# Sequence changes in a nanobody designed against a cyanobacterial helix-turn-helix transcriptional regulator

Target, a helix-turn-helix transcriptional regulator from Cyanobacteriota: MPKKPDPPSPTEISPLKQLREELGMSQEDFARALGISGQTVSRWELRKNVPTFTVQQMKALERLLQTIGKTILDLPDQL

Starting nanobody (numbered sequentially along the chain): DVQLVESGGGLVNPGGSLRLSCAASGRTLSRFVTGWFRQAPGKEREFVVAIFRSITITDAVSLEGRFTISRDNAKNTVYLQINSLRPEDTAVYYCASGNMRSLAIALYPGSYDYWGQGTLVTVSS

Backbone model:
């Protein structure tokens, strides 16, 4: 077997977690603002579920984005 | 010359499943909001679900998780998977594409600038 160096170990942070931390919010605070459970936020950040938003939740997310000068257009292609 | 072409409709038995397709040309769907609407006879056009990038927008009250949207970027095609079909799901299903700065308005048909011709789904009794 050919000898190869191990690939670098990437540090990957969930784009949703990065957003939440940019907002300065805990998982619990973020969940409360969106009207969802902290468990749901945790599952989204662990990439176990694809995020799905109701219209009410989307309104809440967009209001949070506005507090840091962003819109849904500033979100990465993958959450 | 944006075109949206729906397919996959047909006659199905209650409890069955269908996958509808919306193939686009002239617009890269991954860069725009793609929504599914339906219109039953004698009723107004009703929002089903929409997708933008990896974000899905739904009306959780009316659909009970039976409708799942997805996108295949290589085929420039959006899908609507409909499970546990019921007679009240009988409708013409429309695909639409829109350029929106807010996803909260995705439920409104007026937010979309291009529409397909529709595909008929009939659920027998």
């Amino acid at each position: 077997m050919p000898k190869k160096p191990d690939p670098p170990s990437p540090t990957e942070i969930s784009p949703l977690k990065q957003l939440r931390e940019e907002l300065g919010m805990s998982q619990e605070d973020f969940a409360r603002a969106l009207g969802i459970s902290g468990q749901t936020v945790s599952r989204w950040e662990l990439r176990k579920n694809v995020p799905t938003f109701t219209v009410q939740q989307m309104k809440a997310l967009e209001r949070l984005l506005q507090t840091i000068g962003k819109t849904i257009l500033d979100l990465p292609d993958q959450l | 010359d944006v075109q949206l072409v729906e397919s996959g409709g047909g006659l199905v038995n209650p409890g069955g499943s269908l996958r509808l397709s919306c193939a686009a040309s002239g617009r890269t769907l991954s860069r725009f909001v793609t929504g599914w609407f339906r219109q039953a006879p004698g009723k107004e056009r009703e929002f089903v679900v929409a997708i933008f990038r990896s974000i899905t927008i739904t009306d959780a009250v009316s659909l009970e998780g039976r409708f799942t949207i997805s996108r295949d970027n290589a085929k420039n095609t959006v899908y609507l998977q409909i499970n546990s079909l019921r007679p009240e799901d009988t409708a013409v299903y429309y695909c639409a594409s829109g350029n929106m700065r807010s996803l909260a308005i995705a439920l409104y048909p007026g937010s979309y600038d291009y529409w397909g011709q529709g595909t008929l789904v009939t659920v027998s009794s």

All structures and binding outcomes described here were computed rather than measured.

(1) The first candidate carried Ser54→His/Ser102→Gln. Ser54, in CDR2, had hydrogen-bonded to the backbone of target Asp77 and Leu79, and Ser102, in CDR3, to target Glu62. The pair was predicted to diminish binding, and the starting design remained the parent sequence. No reliable binding arrangement emerged, leaving the cause uncertain.

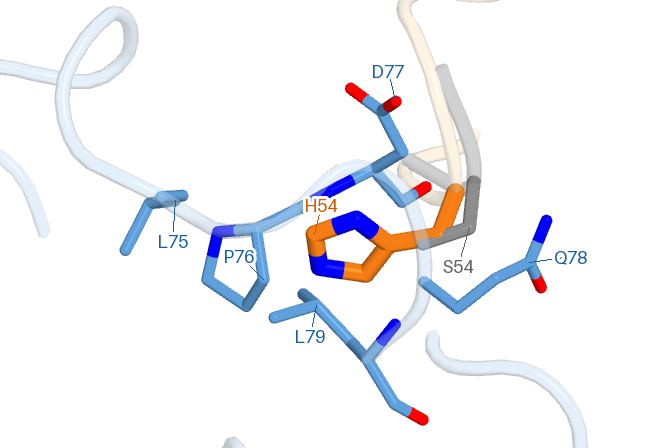
Ser54→His overlaid on the parent's pose near target Asp77, Gln78 and Leu79, with the old side chain gray, the new one orange and the target blue. Each close-up shows one of several predicted models, with close polar atoms joined by dashes; a bond that most other predictions lack is treated as absent in the text.

(2) Thr58→Tyr/Leu107→Val altered both loops. Thr58 had rested against target Thr52 and paired backbones with target Phe53, while Leu107 had packed against target Val55. This candidate was a far better predicted binder and became the parent sequence. Tyr58 kept those contacts and added a backbone hydrogen bond to target Val55, which Val107 only grazed. Binder Ile57 now reached that valine, and binder Arg101 met target Leu73. The shorter residue at 107 may have let CDR2 settle closer.

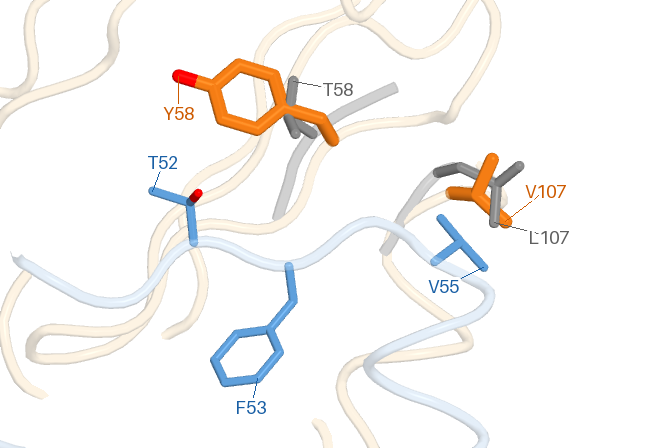
Thr58→Tyr/Leu107→Val with target Thr52, Phe53 and Val55.

(3) In Ile57→Val/Met100→Phe/Ile105→Asn, Ile57 had lain against target Val55, whereas in CDR3 Met100 had scarcely reached target Leu73 and Ile105 had no lasting contact. The changes were predicted to be helpful and were carried forward. Val57 touched both Val55 and Met58 of the target, suggesting that a compact hydrophobic residue suited this helical surface. Phe100 and Asn105 made no persistent contacts, although indirect contributions remained possible.

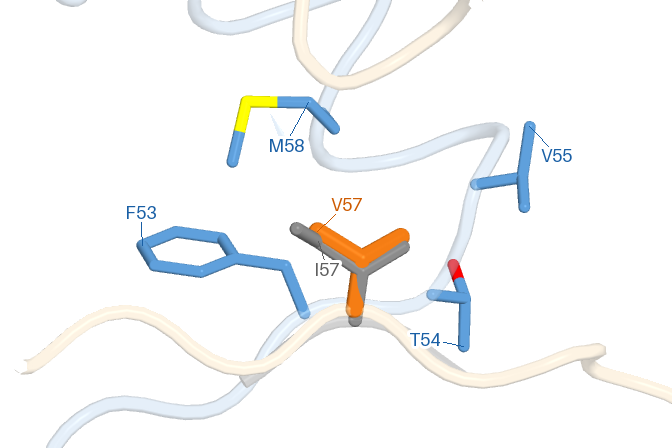
Ile57→Val beside target Val55 and Met58.

(4) Ser54→Asp/Ser102→Gly replaced the serines bonded to the target's Asp77 and Leu79 backbone and to its Glu62, respectively. The candidate came out far behind the parent sequence in the prediction and could not be placed with confidence. Aspartate may have been repelled by target Asp77, and glycine had no side chain to offer target Glu62.

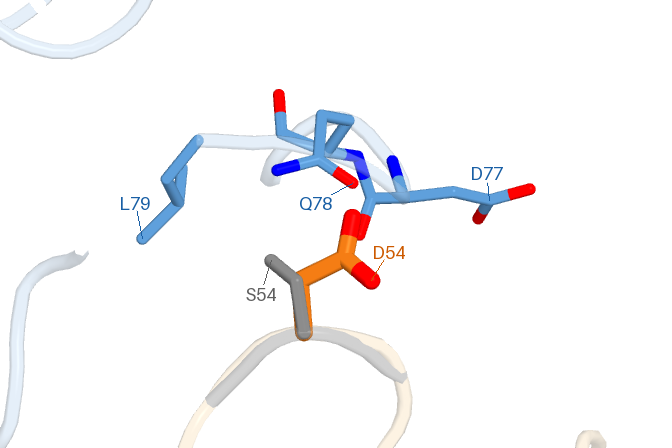
Ser54→Asp overlaid on the parent's pose near target Asp77, Gln78 and Leu79.

(5) Ile55→Gln/Thr56→Leu changed the middle of CDR2. Ile55 had nestled among target Phe53, Ile72 and Leu79, and Thr56 had touched target Thr52 while pairing backbones with target Phe53. The combination was predicted to be strongly deleterious and yielded no dependable model of the complex. A polar amide probably suited the hydrophobic cluster poorly, and leucine lacked the β-branching that favors an extended backbone.

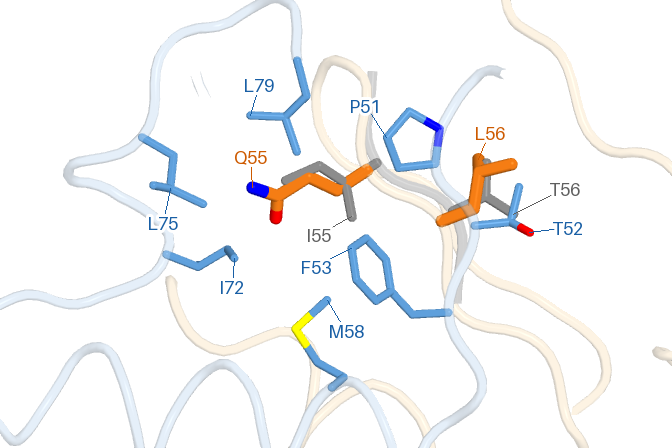
Ile55→Gln/Thr56→Leu overlaid on the parent's pose near target Thr52, Phe53, Ile72 and Leu79.

(6) Phe52→Glu/Tyr58→Phe/Ala104→Ser came next. Phe52 had contacted target Leu73, Tyr58 had run alongside target Thr52, Phe53 and Val55, and Ala104 had sat against target Lys59. Together the changes were predicted to diminish binding sharply, and the binding geometry was uncertain. A charge beside the target's leucine was a plausible cause, but was not tested alone.

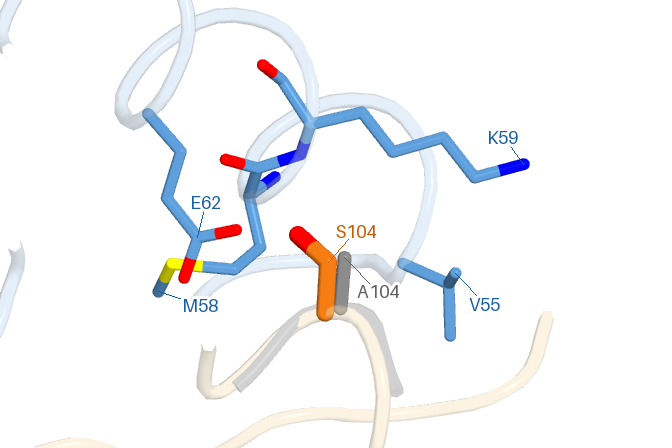
Ala104→Ser overlaid on the parent's pose near target Met58, Lys59 and Glu62.

(7) Arg53→Thr/Tyr58→Val altered both ends of the CDR2 contact. Arg53 had formed a salt bridge with target Asp77 and hydrogen bonds to the backbone of target Leu73 and Leu75, while Tyr58 had paired with target Phe53 and Val55. The result was a much poorer predicted binder. Val58 preserved the pairing, but Thr53 reached only target Asp77, including its backbone. Losing arginine's charge and reach was the likelier explanation.

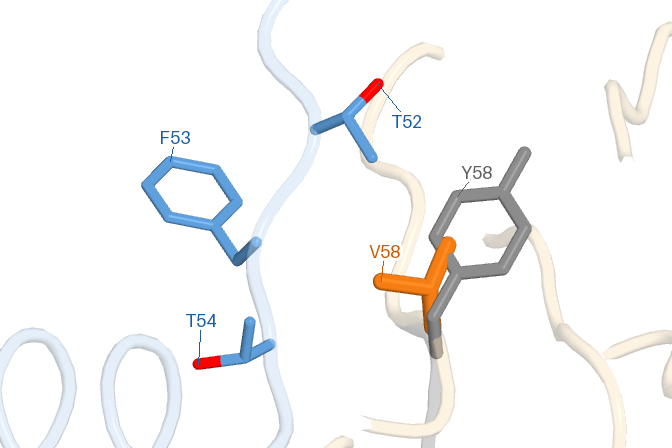
Tyr58→Val beside target Thr52, Phe53 and Thr54.

(8) Ile55→Met/Thr56→Phe/Tyr58→Phe replaced the isoleucine among target Phe53, Ile72 and Leu79, together with two residues flanking target Thr52 and bonded to the target backbone. The set was predicted to be very harmful, and no trustworthy arrangement was found. All three replacements were hydrophobic, so side-chain shape may have mattered as much as hydrophobicity here.

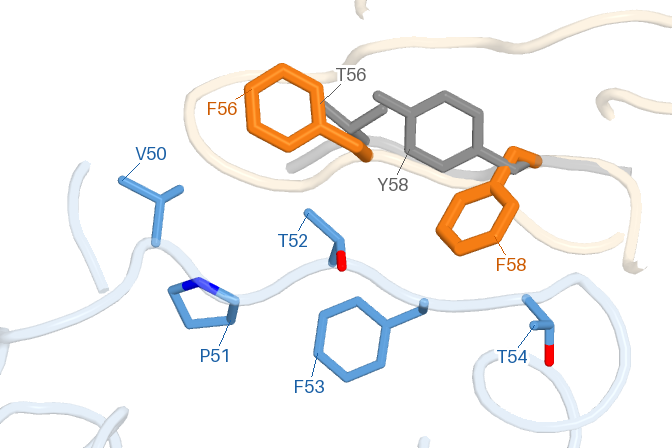
Thr56→Phe/Tyr58→Phe near target Pro51, Thr52 and Phe53.

(9) Phe52→Met/Arg53→Lys exchanged the ring against target Leu73 and the arginine bridging to target Asp77. The prediction put this candidate behind the parent sequence. Lys53 retained the salt bridge and both hydrogen bonds to the target backbone, and binder Ala104 gained a backbone bond to target Glu62. Met52, however, only brushed target Leu73, so reduced packing may have been responsible.

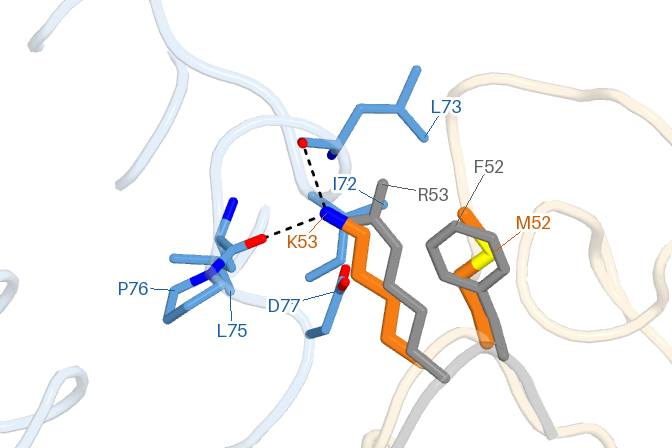
Phe52→Met/Arg53→Lys with target Leu73, Leu75 and Asp77.

(10) Tyr58→Thr/Ala104→Ser/Asn105→Ile restored two starting residues and added a hydroxyl. Tyr58 had packed against target Thr52 and Ala104 against target Lys59, while Asn105 had no regular partner. The changes were predicted to be deleterious. Thr58 kept both backbone bonds, which therefore did not require tyrosine, but left target Thr52. Binder Arg53 also lost its bond to target Leu73. These losses may have outweighed a new hydrogen bond from Ser104 to target Glu62.

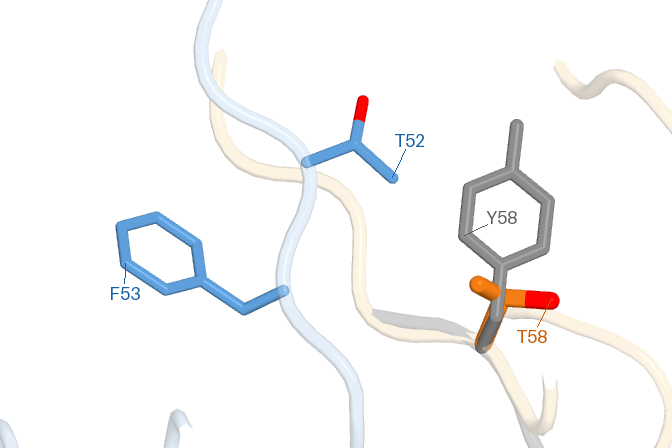
Tyr58→Thr beside target Thr52 and Phe53.

(11) In Arg53→Gly/Arg101→Lys/Leu103→Phe, Arg53 had held the target's Leu73–Asp77 stretch and Arg101 had touched target Leu73. Leu103 had packed against target Met58 and Ile72, with its backbone bonded to target Glu62. This was a far poorer predicted binder, with no well-defined placement. Glycine could not form the salt bridge, and phenylalanine may have fitted leucine's site badly.

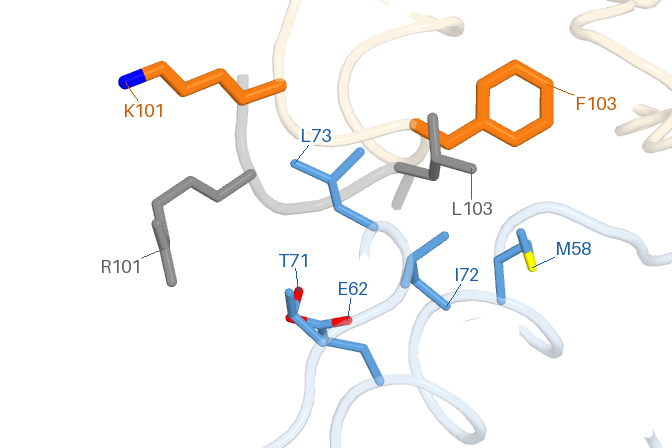
Arg101→Lys/Leu103→Phe with target Met58, Glu62, Ile72 and Leu73.

(12) Arg53→Tyr/Arg101→Glu replaced two arginines, the first bonded to target Leu73, Leu75 and Asp77 and the second resting on target Leu73. The pair was predicted to diminish binding greatly. Glu101 kept its contact, and binder Tyr58 gained packing against target Phe53 and Thr54. Tyr53 merely lay against target Asp77, again suggesting that this site favored a positive hydrogen-bond donor.

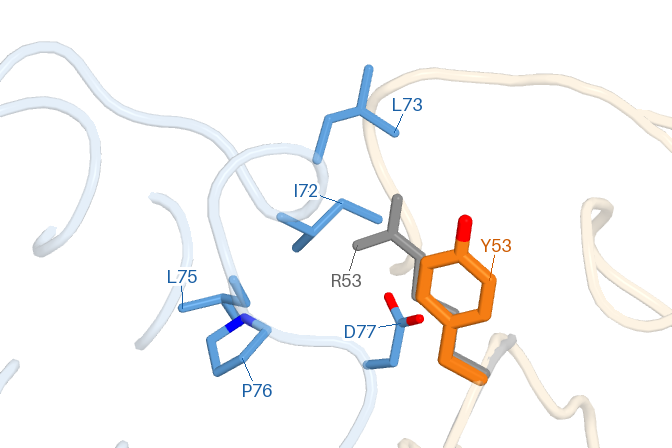
Arg53→Tyr near target Leu73, Leu75 and Asp77.

(13) Thr56→Ile/Ser102→Tyr changed a threonine adjoining target Thr52 and Phe53 and the serine bonded to target Glu62. The changes were predicted to boost binding and entered the parent sequence. Ile56, also β-branched, preserved threonine's contacts. Tyr102 lay across target Glu62 and Gln66 and hydrogen-bonded to the latter, while the backbone of binder Ala104 bonded to target Glu62. Wider coverage of this helix may have offset the loss of hydrogen bonds from binder Arg53 to target Leu73 and from the Ser54 side chain to target Asp77 and Leu79.

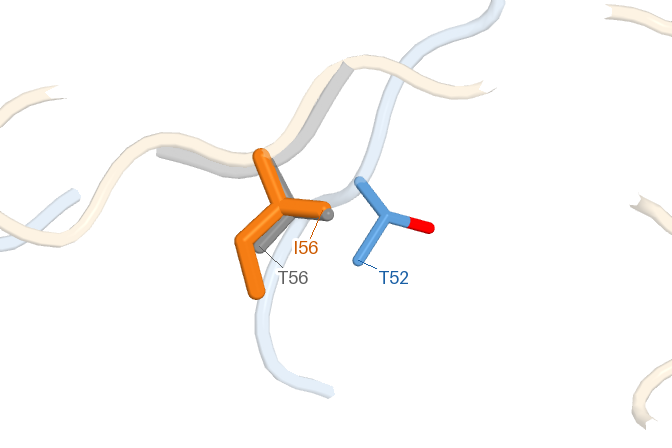
Thr56→Ile beside target Thr52.

(14) Ser54→Arg/Leu103→Phe enlarged two side chains. Ser54 had paired backbones with target Asp77 and hydrogen-bonded to target Gln78, while Leu103 had contacted target Met58 and Glu62. The candidate came out far behind in the prediction. Phe103 kept leucine's contacts, but Arg54 lost both hydrogen bonds and only packed against target Gln78. Arginine may have disturbed the pairing with the target's tail.

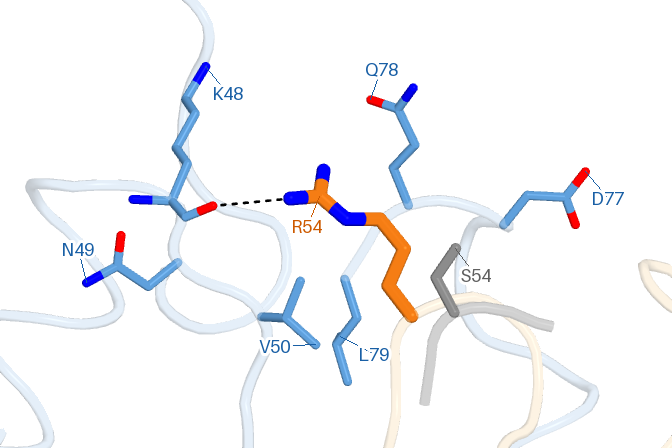
Ser54→Arg near target Asp77, Gln78 and Leu79.

(15) Leu103→Trp/Ala104→Leu altered neighbors that had both touched target Met58 and bonded through their backbones to target Glu62. Ala104 had also met target Lys59. The pair was predicted to be highly harmful, and the complex could not be modelled reliably. With the loop so close to the target helix, the added bulk probably lacked room.

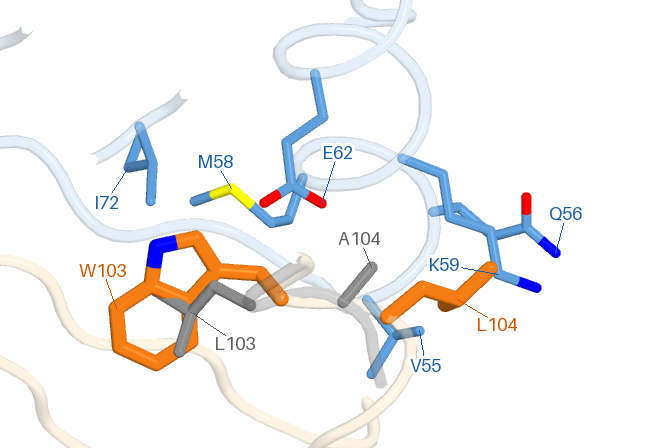
Leu103→Trp/Ala104→Leu overlaid on the parent's pose near target Met58, Lys59 and Glu62.

(16) Ser54→Ile/Tyr102→Phe/Leu103→Ile affected the residues facing target Asp77 and Gln78, Glu62 and Gln66, and Met58, respectively. The changes were predicted to be strongly deleterious and gave no convincing arrangement. Two hydroxyl groups had been removed and the branching at 103 shifted, but their separate effects could not be distinguished.

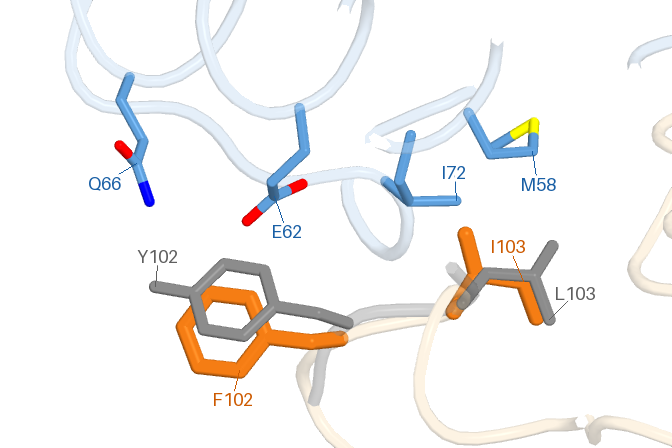
Tyr102→Phe/Leu103→Ile with target Met58, Glu62 and Gln66.

(17) Tyr58→Asp/Tyr102→Lys replaced one tyrosine paired with the backbone of target Phe53 and Val55 and another covering target Glu62 and Gln66. This was a much poorer predicted binder. Asp58 lost the bond to target Val55, and Lys102 hardly reached target Glu62 despite their opposite charges. Regained contacts from binder Phe52 to target Ile72 and binder Ser54 to target Asp77 apparently did not compensate.

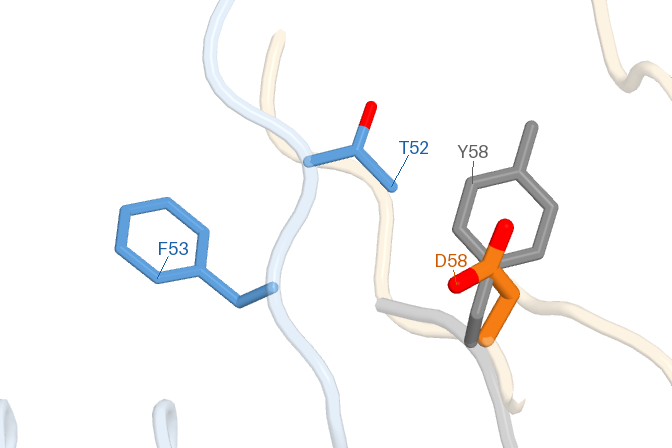
Tyr58→Asp beside target Thr52 and Phe53.

(18) Ser54→Leu/Tyr102→Gln replaced the hydrogen-bond partners of target Gln78 and Gln66, respectively. The pair was predicted to be roughly neutral, and the parent sequence was retained. Leu54 kept the backbone pairing with target Asp77 and packed against target Gln78, while Gln102 only skimmed target Glu62 and Gln66. The thinner contacts did not explain the unchanged outcome, which suggested that neither side-chain hydrogen bond was essential.

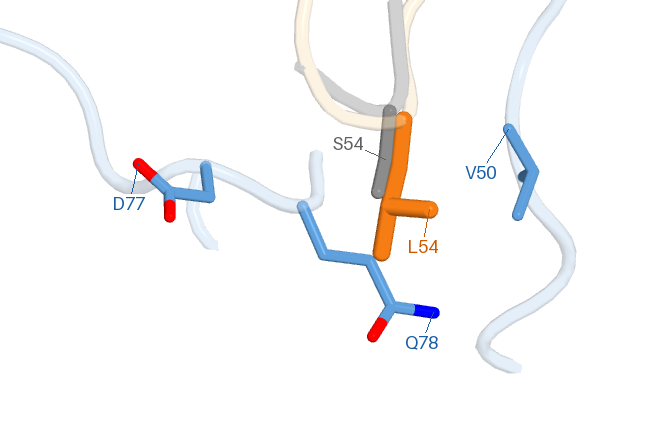
Ser54→Leu near target Val50, Asp77 and Gln78.

The best design was candidate 13, a far better predicted binder than the starting nanobody, with a confidently modelled interface. It carried Thr56→Ile/Ile57→Val/Thr58→Tyr/Met100→Phe/Ser102→Tyr/Ile105→Asn/Leu107→Val.

Final nanobody: DVQLVESGGGLVNPGGSLRLSCAASGRTLSRFVTGWFRQAPGKEREFVVAIFRSIIVYDAVSLEGRFTISRDNAKNTVYLQINSLRPEDTAVYYCASGNFRYLANAVYPGSYDYWGQGTLVTVSS

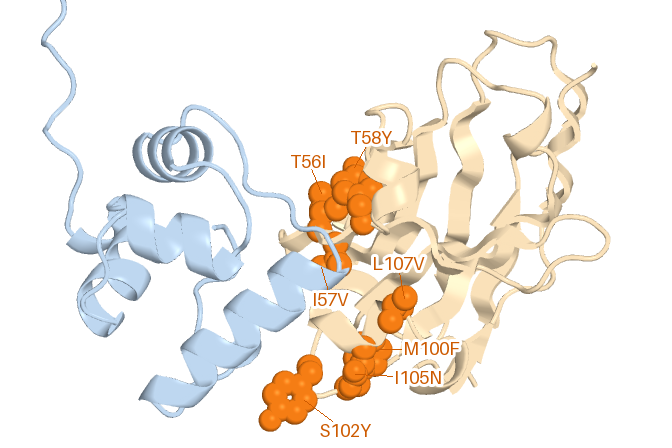
The final complex, with the target pale blue, the binder pale orange and side chains differing from the start as orange spheres.

Because changes were always combined, individual preferences remained inferences. The predictions favored a CDR2 that paired backbones with target Phe53, Val55 and Asp77. Within it, they favored an aromatic residue at 52 against target Leu73, a long positive side chain at 53 for target Asp77, and isoleucine at 55 among target Phe53, Ile72 and Leu79. β-Branched residues suited 56 and 57, and tyrosine suited 58. Position 54 accommodated serine or leucine with the backbone pairing intact.

In CDR3, the predictions favored tyrosine at 102 over target Glu62 and Gln66, although glutamine was tolerated alongside Leu54. They also favored leucine at 103 and alanine at 104 against target Met58, with both backbones bonded to target Glu62, and valine at 107 beside target Val55. They disfavored combinations that removed the positive charge at 53, put charges at 52, 54 or 58, made 55 polar, or added bulk at 103 and 104.